User: The target is the plasmid stabilization system protein from Methanobrevibacter cuticularis: MLINLKKDISFKIKVYPQVDKFLKRLSKKDPLNLKQVMGSIREIEKEPYKYGFIQGSVKARKKRKGDYRIIYMVDDSTNPPEILIFQAEHRKKVYKNIEDLL

The starting nanobody, numbered sequentially along its chain, is: QVQLQESGGGLVQAGGSLRLSCAASGNVDGIFGMGWYRQAPGKERELVAGITKYGVTDYADSVKGRFTISRDNAKNTVYLQMNSLKPEDTAVYYCAVSWSLLMEYEDDADYWGQGTQVTVSS

A model of the two together, with the target as the first chain:
């Protein structure tokens, strides 16, 4: 099989409640930044293993776009596999409480 | 295990308008992307418009300014308002949903409707 993992793997996106609230707030107050964050989620979906782990974790990964960081994990134990979005906020606030999410 | 019920297709004269609707039912928790693809005879299926659960939209260049996608999350229903229709918009239009974002590739959707014919006469 040729390596084209994007075509062979479909992921389910799950956002945690704090991310859902954040995205809903952006949809009302800041649609340009919402579009930027959604673009970042699209990039994660295309290449979910591309981005490195946060310090102190073997599960949680970070992706940065502009001043926003997305903290996420890939869960391969499910069918379809899942991308779990834990945080998606201004980068200086993103690492708070990540241990509690894992 | 998602069922899609499409409506609103038909025959219309060039310059006219149609509104497509698609309601999702079944195991709908977790639907992230909803949207519309179309396929004209002899052509590949292409994304027309997509919308995320948070309202971010994407449109094919050929329909920008003429088509508007919208979504009612409480009803799990997606709409396509098609204005200023042209004969080249003639196609079967397919409702599509995804656990993730709809992208321009046809294999990015997880569930498909049966399709509704839109025919635009000159």
């Amino acid at each position: 099989m040729l390596i084209n993992l994007k075509k062979d793997i479909s992921f389910k996106i799950k956002v945690y409640p704090q991310v859902d609230k954040f995205l809903k707030r952006l949809s009302k107050k800041d649609p340009l930044n919402l579009k930027q964050v959604m673009g970042s989620i699209r990039e994660i979906e295309k290449e979910p293993y591309k981005y490195g782990f946060i310090q102190g974790s073997v599960k949680a990964r970070k992706k940065r776009k502009g001043d926003y960081r997305i903290i996420y994990m890939v869960d391969d134990s499910t069918n379809p596999p899942e991308i779990l979005i834990f945080q998606a906020e201004h980068r200086k606030k993103v690492y708070k409480n990540i241990e509690d999410l894992l | 295990q998602v069922q899609l019920q499409e409506s609103g297709g038909g025959l219309v004269q060039a310059g006219g308008s149609l509104r497509l609707s698609c309601a999702a039912s079944g195991n709908v928790d977790g639907i992230f992307g909803m949207g519309w693809y179309r396929q004209a005879p002899g052509k590949e299926r292409e994304l027309v418009a997509g919308i995320t659960k948070y309202g971010v939209t994407d449109y094919a260049d050929s329909v920008k300014g003429r088509f508007t996608i919208s979504r009612d999350n409480a009803k799990n229903t997606v709409y396509l308002q098609m204005n200023s229709l042209k004969p080249e918009d003639t196609a079967v239009y397919y409702c599509a949903v995804s656990w993730s974002l709809l992208m321009e590739y046809e294999d990015d959707a997880d569930y498909w409707g049966q399709g509704t014919q839109v025919t635009v006469s000159s």

Reply: Every structure and effect here is computed rather than measured, with each effect coming from a comparison of predicted interfaces.

User: The first trial makes D29S and F32Y in the binder's CDR1. D29 grazes the target's K12, while F32 rests against I13 and M38. What happens?

Reply: The predicted effect is negative, so the starting design remains the template. S29 has no lasting contact. Y32 trades M38 for V15, hydrogen bonding to its backbone, and the binder's W99 loses its backbone hydrogen bond to the target's I13. The added hydroxyl may shift the binder, though the two mutations are not separated here.

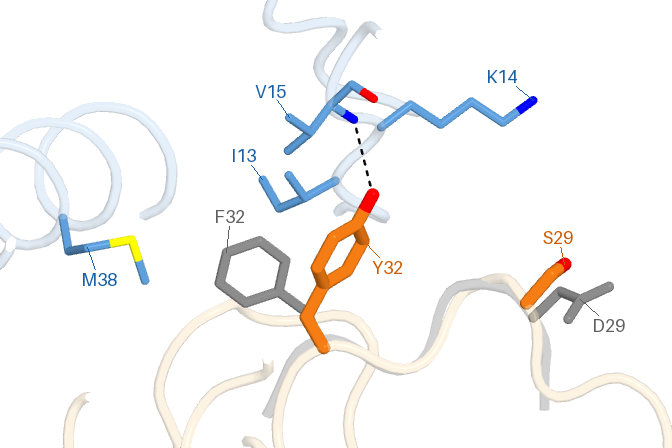
F32Y and D29S near the target's I13, V15 and M38, with old side chains gray, new ones orange and target residues blue. Dashes in these pictures mark polar contacts in a single prediction; the discussion ignores those that don't recur across predictions.

User: What about T52D in CDR2, where the threonine lies against the target's M38?

Reply: This is predicted to stabilize the complex, and it becomes the template. D52 still touches M38, and the binder's L101 gains a backbone hydrogen bond to the target's E45. Aspartate is no obvious partner for methionine, so the benefit may come indirectly from how the loops settle.

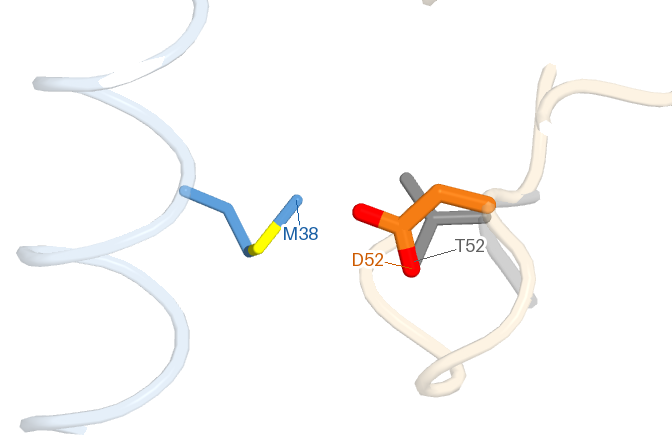
T52D beside the target's M38.

User: In CDR3, W99 leans on the target's K12 and pairs backbone to backbone with I13. How does W99Y fare?

Reply: The predicted effect is negative, and tryptophan stays. Y99 keeps both interactions, but the binder's S100 loses touch with I13, and its M103 with K46. The larger ring may help hold the rest of the loop in place.

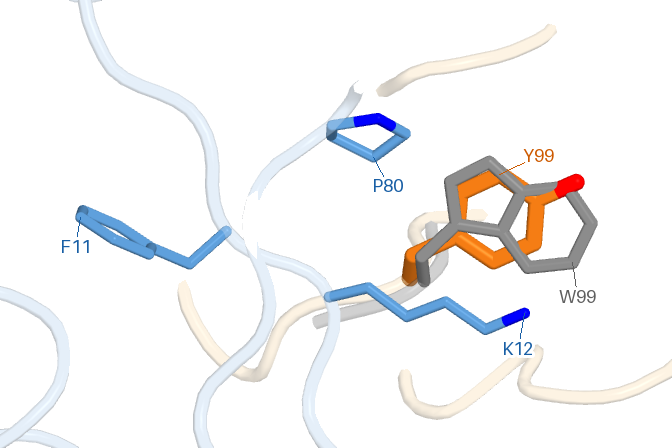
W99Y with the target's F11, K12 and P80.

User: Y54 in CDR2 hydrogen bonds to the target's D20 and also nestles among L23, K24, L34 and M38. What does Y54T do?

Reply: It is predicted to destabilize the complex greatly, and is dropped. The binder can no longer be placed reliably. Threonine has a hydroxyl, but is probably too short to fill this largely hydrophobic pocket and reach D20.

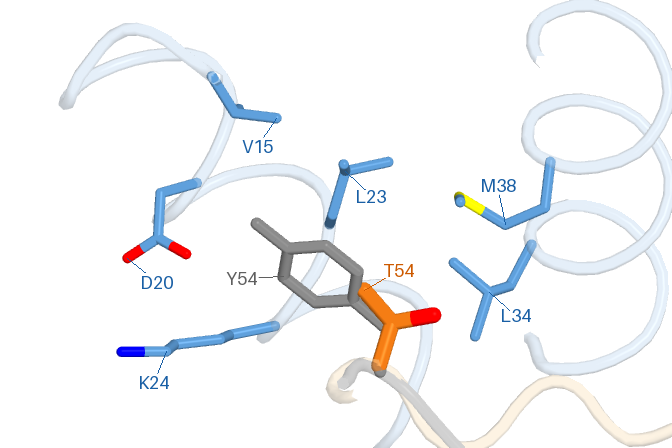
Y54T laid onto the template's pose, among the target's D20, L23, K24, L34 and M38.

User: Suppose Y54P changes that same residue, together with Y105W and D107A in CDR3. Y105 brushes the target's K6, and D107 sits against K7.

Reply: The predicted effect is strongly negative, with no dependable binding geometry, so the template holds. Proline offers neither an aromatic ring nor a hydroxyl, which could be explanation enough, but the CDR3 mutations may contribute.

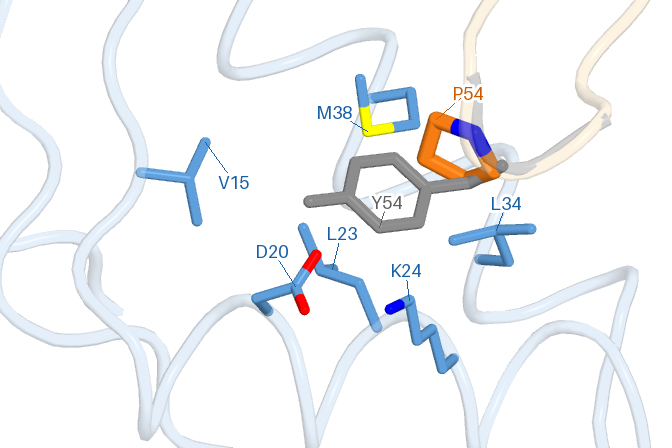
Y54P placed on the template's pose, near the target's D20, L23, L34 and M38.

User: And Y54H with D108Q? The first alters the residue bonded to the target's D20, and D108 forms a salt bridge with K7.

Reply: Together they are predicted to destabilize the complex severely, and neither is kept. The binder's position is uncertain. Histidine is aromatic, but shorter and more polar than tyrosine, so it may suit the leucines and methionine poorly. The share due to D108Q is unknown.

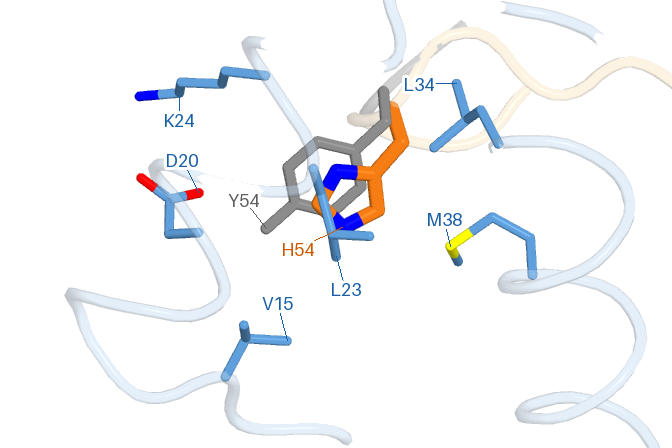
Y54H overlaid on the template's pose, with the target's D20, L23, L34 and M38.

User: The next trial combines V56I and M103W. V56 in CDR2 touches the target's L34, K35 and M38, while M103 in CDR3 lies along R42, E45 and K46.

Reply: The predicted effect is very negative, and the template is unchanged. No trustworthy arrangement of the complex emerges. Both mutations add bulk against the target's helical surface, so crowding is plausible at either site.

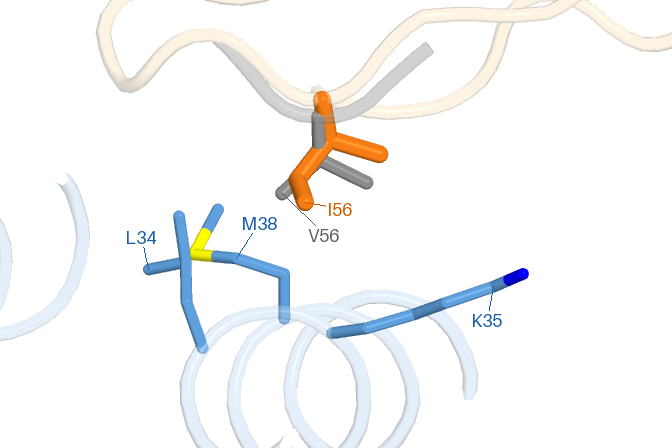
V56I next to the target's L34, K35 and M38.

User: What about Y105R, D107S and D108N? Y105 skims the target's K6, D107 touches K7, and D108 makes the salt bridge to K7.

Reply: The trio is predicted to stabilize the complex, and all three enter the template. R105 hydrogen bonds to the backbone of K7, S107 lightly touches D8 and S10, and N108 hydrogen bonds to E45. The binder's L101 also reaches I13. Shedding negative charge may let CDR3 sit more comfortably near the acidic D8 and E45, although no single mutation can take the credit.

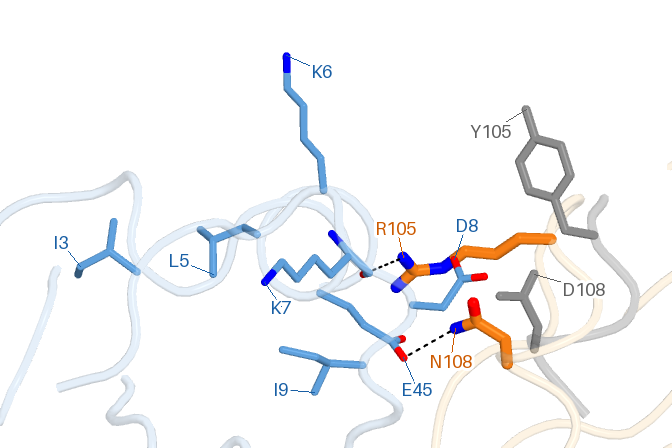
Y105R and D108N with the target's K6, K7, D8 and E45.

User: Now L101F with M103P. L101 touches the target's I13 and R42, with a backbone hydrogen bond to E45, and M103 spans R42, E45 and K46.

Reply: The predicted effect is about neutral, so the template stays. F101 extends to M38 and I41 while keeping I13 and R42. P103 makes no consistent contact, and the binder loses the D58 salt bridge to R42 and the N108 hydrogen bond to E45. Extra hydrophobic packing may be offsetting these losses.

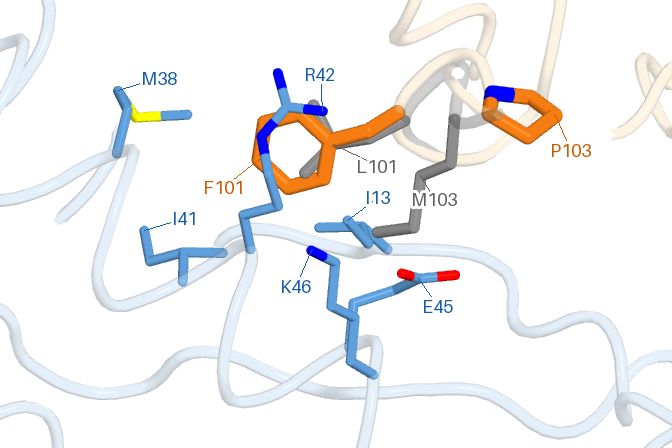
L101F and M103P against the target's I13, M38, I41, R42, E45 and K46.

User: How about F32Y with Y54F? F32 contacts the target's I13 and M38, and Y54 bonds to D20 while lying by L23, K24 and L34.

Reply: A large destabilization of the complex is predicted, and the pair is discarded. The binder has no well-defined placement. One mutation adds a hydroxyl beside hydrophobic residues and the other removes the hydroxyl that meets D20, so either could be responsible.

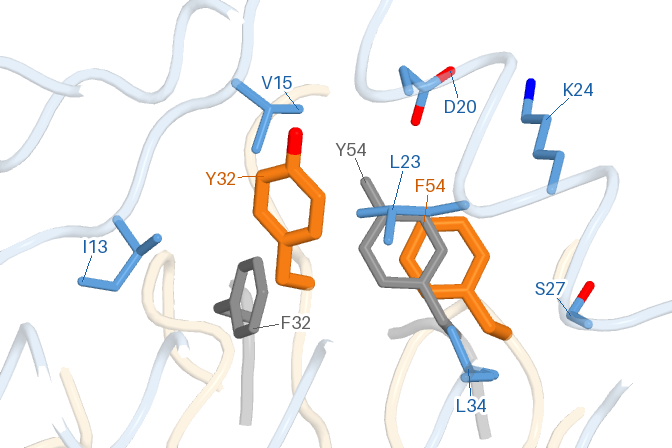
Y54F and F32Y near the target's I13, V15, D20, L23 and L34.

User: The binder's L102, in CDR3, makes a backbone hydrogen bond to the target's R42. What comes of L102D?

Reply: The predicted effect is sharply negative, so leucine remains. The backbone of D102 bonds to E45 instead. The binder's D58 loses its salt bridge, and S100 lets go of F11 and I13, although L101 gains M38 and I41. Despite the basic R42 and K46 nearby, a short carboxylate may be repelled by E45 and cover these long side chains poorly.

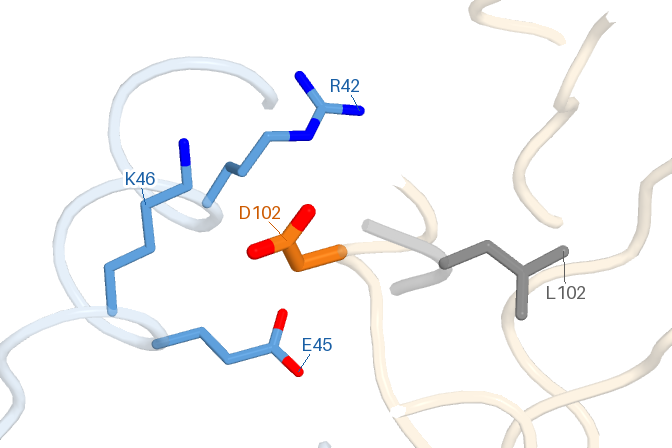
L102D beside the target's R42, E45 and K46.

User: Consider F32Y, V56Y and S100F together. F32 meets the target's I13 and M38, and V56 meets L34, K35 and M38. S100 touches I13 and hydrogen bonds to E45 and the backbone of F11.

Reply: They are predicted to destabilize the complex heavily, and none carries forward. The model finds no convincing fit. All three side chains grow, and phenylalanine cannot make serine's side-chain hydrogen bonds, so crowding and lost polar contacts are both candidates.

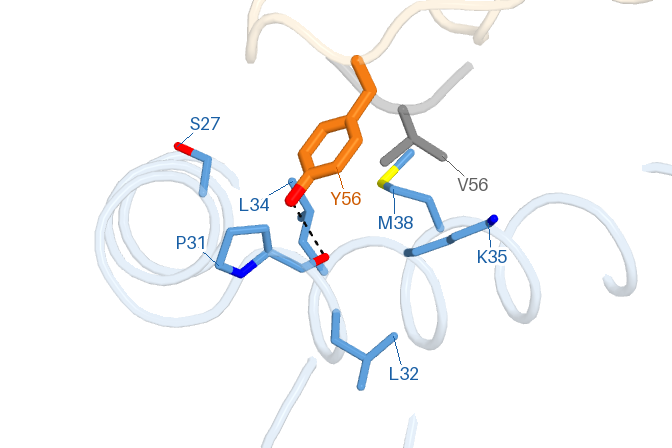
V56Y with the target's L34, K35 and M38.

User: What do F32L and D58T do? F32 sits on the target's I13 and M38, and D58 in CDR2 forms the salt bridge with R42.

Reply: Here the predicted effect is positive, and both join the template. L32 keeps I13, T58 has no regular partner, and the binder's L101 spreads onto M38 and I41. This comes despite S100 losing F11 and I13, L102 losing its backbone bond to R42, and the binder's K53 approaching the like-charged K24. A smaller residue at 32 may leave room for L101, but neither mutation is tested alone.

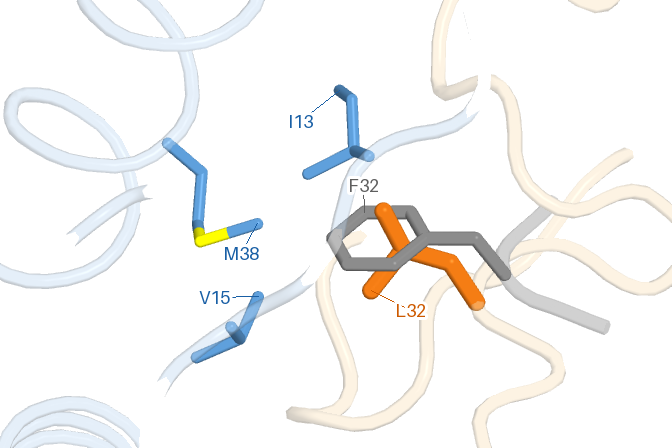
F32L near the target's I13, V15 and M38.

User: And Y54F by itself? The tyrosine still bonds to the target's D20 and contacts L23, K24, L34 and M38.

Reply: It is predicted to destabilize the complex substantially, so tyrosine is retained. The binder's placement becomes unreliable. Since only the hydroxyl is removed, its hydrogen bond to D20 appears central to anchoring the ring.

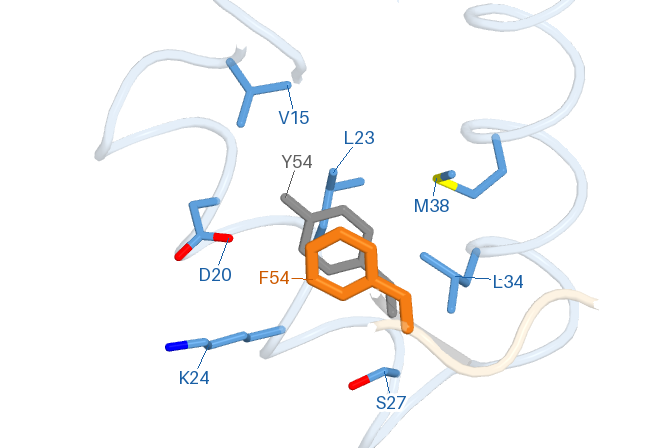
Y54F among the target's D20, L23, K24, L34 and M38.

User: Take D52V with L102Y. D52 now only grazes the target's M38, whereas L102 lies across R42, E45 and K46.

Reply: The predicted effect is markedly negative, leaving the template as it is. V52 still just brushes M38, and Y102 keeps R42 and E45 but loses K46. These small contact changes do not explain so large a drop, and either mutation could be the cause.

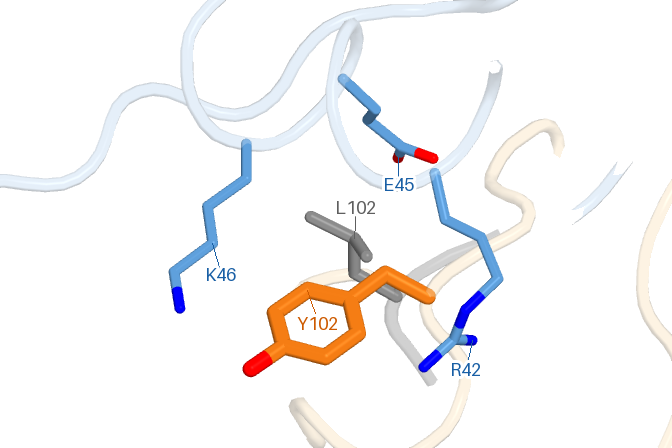
L102Y with the target's R42, E45 and K46.

User: L32 rests on the target's I13. What is the effect of L32Y?

Reply: This mutation is predicted to destabilize the complex considerably, and leucine stays. Y32 finds no steady partner. The binder's S100 and L101 form new hydrogen bonds to the backbone of I13, but Y54 loses L34 and M38, and V56 loses K35. The larger, more polar side chain seems to shift the binder and loosen CDR2, in keeping with the setback in every trial containing Y32.

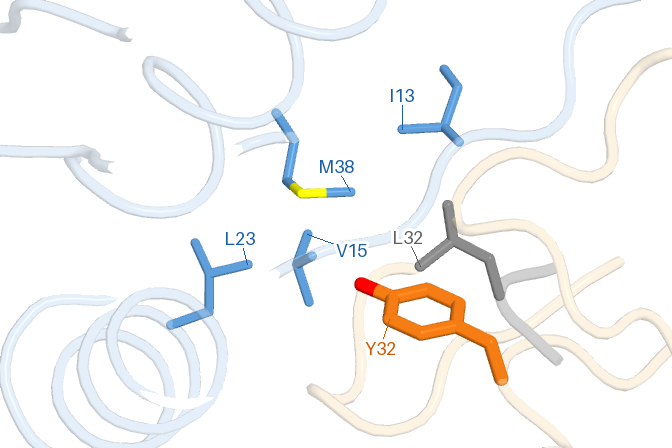
L32Y near the target's I13, V15, L23 and M38.

User: What about Y54R, replacing the tyrosine that bonds to the target's D20 and sits among L23, K24, L34 and M38?

Reply: A strongly negative effect is predicted, so it is not adopted. No credible binding position results. Arginine could in principle pair with D20, but it probably fits the hydrophobic pocket badly and brings positive charge near K24.

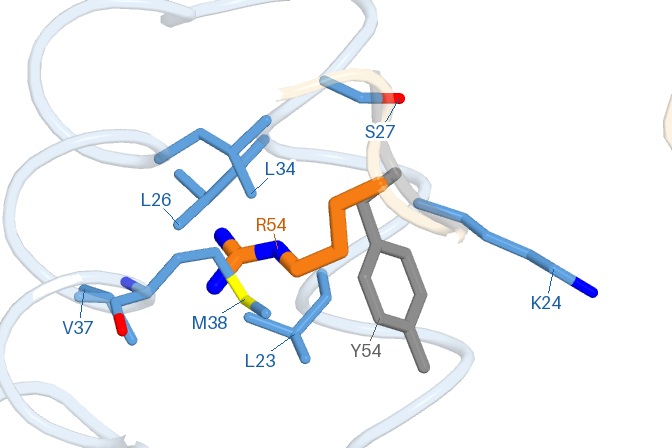
Y54R laid onto the template's pose, with the target's L23, K24, L34 and M38.

User: Which design is best overall?

Reply: The template carrying F32L, T52D, D58T, Y105R, D107S and D108N is predicted to form a far more stable complex than the start, with a confidently modelled interface. Its sequence is: QVQLQESGGGLVQAGGSLRLSCAASGNVDGILGMGWYRQAPGKERELVAGIDKYGVTTYADSVKGRFTISRDNAKNTVYLQMNSLKPEDTAVYYCAVSWSLLMERESNADYWGQGTQVTVSS

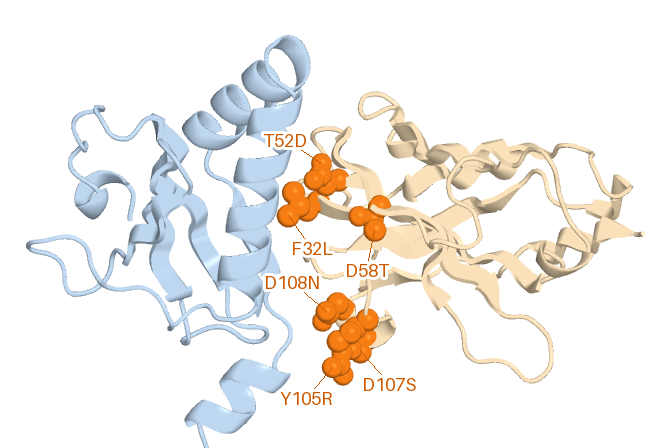
The whole final complex, with the target pale blue, the binder pale orange and side chains that differ from the start as orange spheres.

User: What does this target want from a binder?

Reply: Above all, the predictions favor tyrosine at binder position 54, with its ring among the target's L23, K24, L34 and M38 and its hydroxyl on D20. Beside it, K53 forms a salt bridge with D20, and the compact V56 covers L34, K35 and M38.

In CDR3, they favor tryptophan at 99, lying on K12 and pairing with the backbone of I13, and a small polar S100 bonded to E45. A hydrophobic residue at 101 covers I13, M38, I41 and R42, and leucine at 102 lies across R42, E45 and K46.

Aspartate at 52 is favored on its own. Leucine at 32 with threonine at 58, and a less acidic stretch from 105 to 108, are favored as groups, suggesting that the original salt bridges to R42 and K7 are dispensable.

The predictions argue against replacing Y54, and against tyrosine at 32 or 99 or aspartate at 102. Extra bulk at 56, 100, 102 or 103 also looks risky, though that evidence comes only from combined mutations.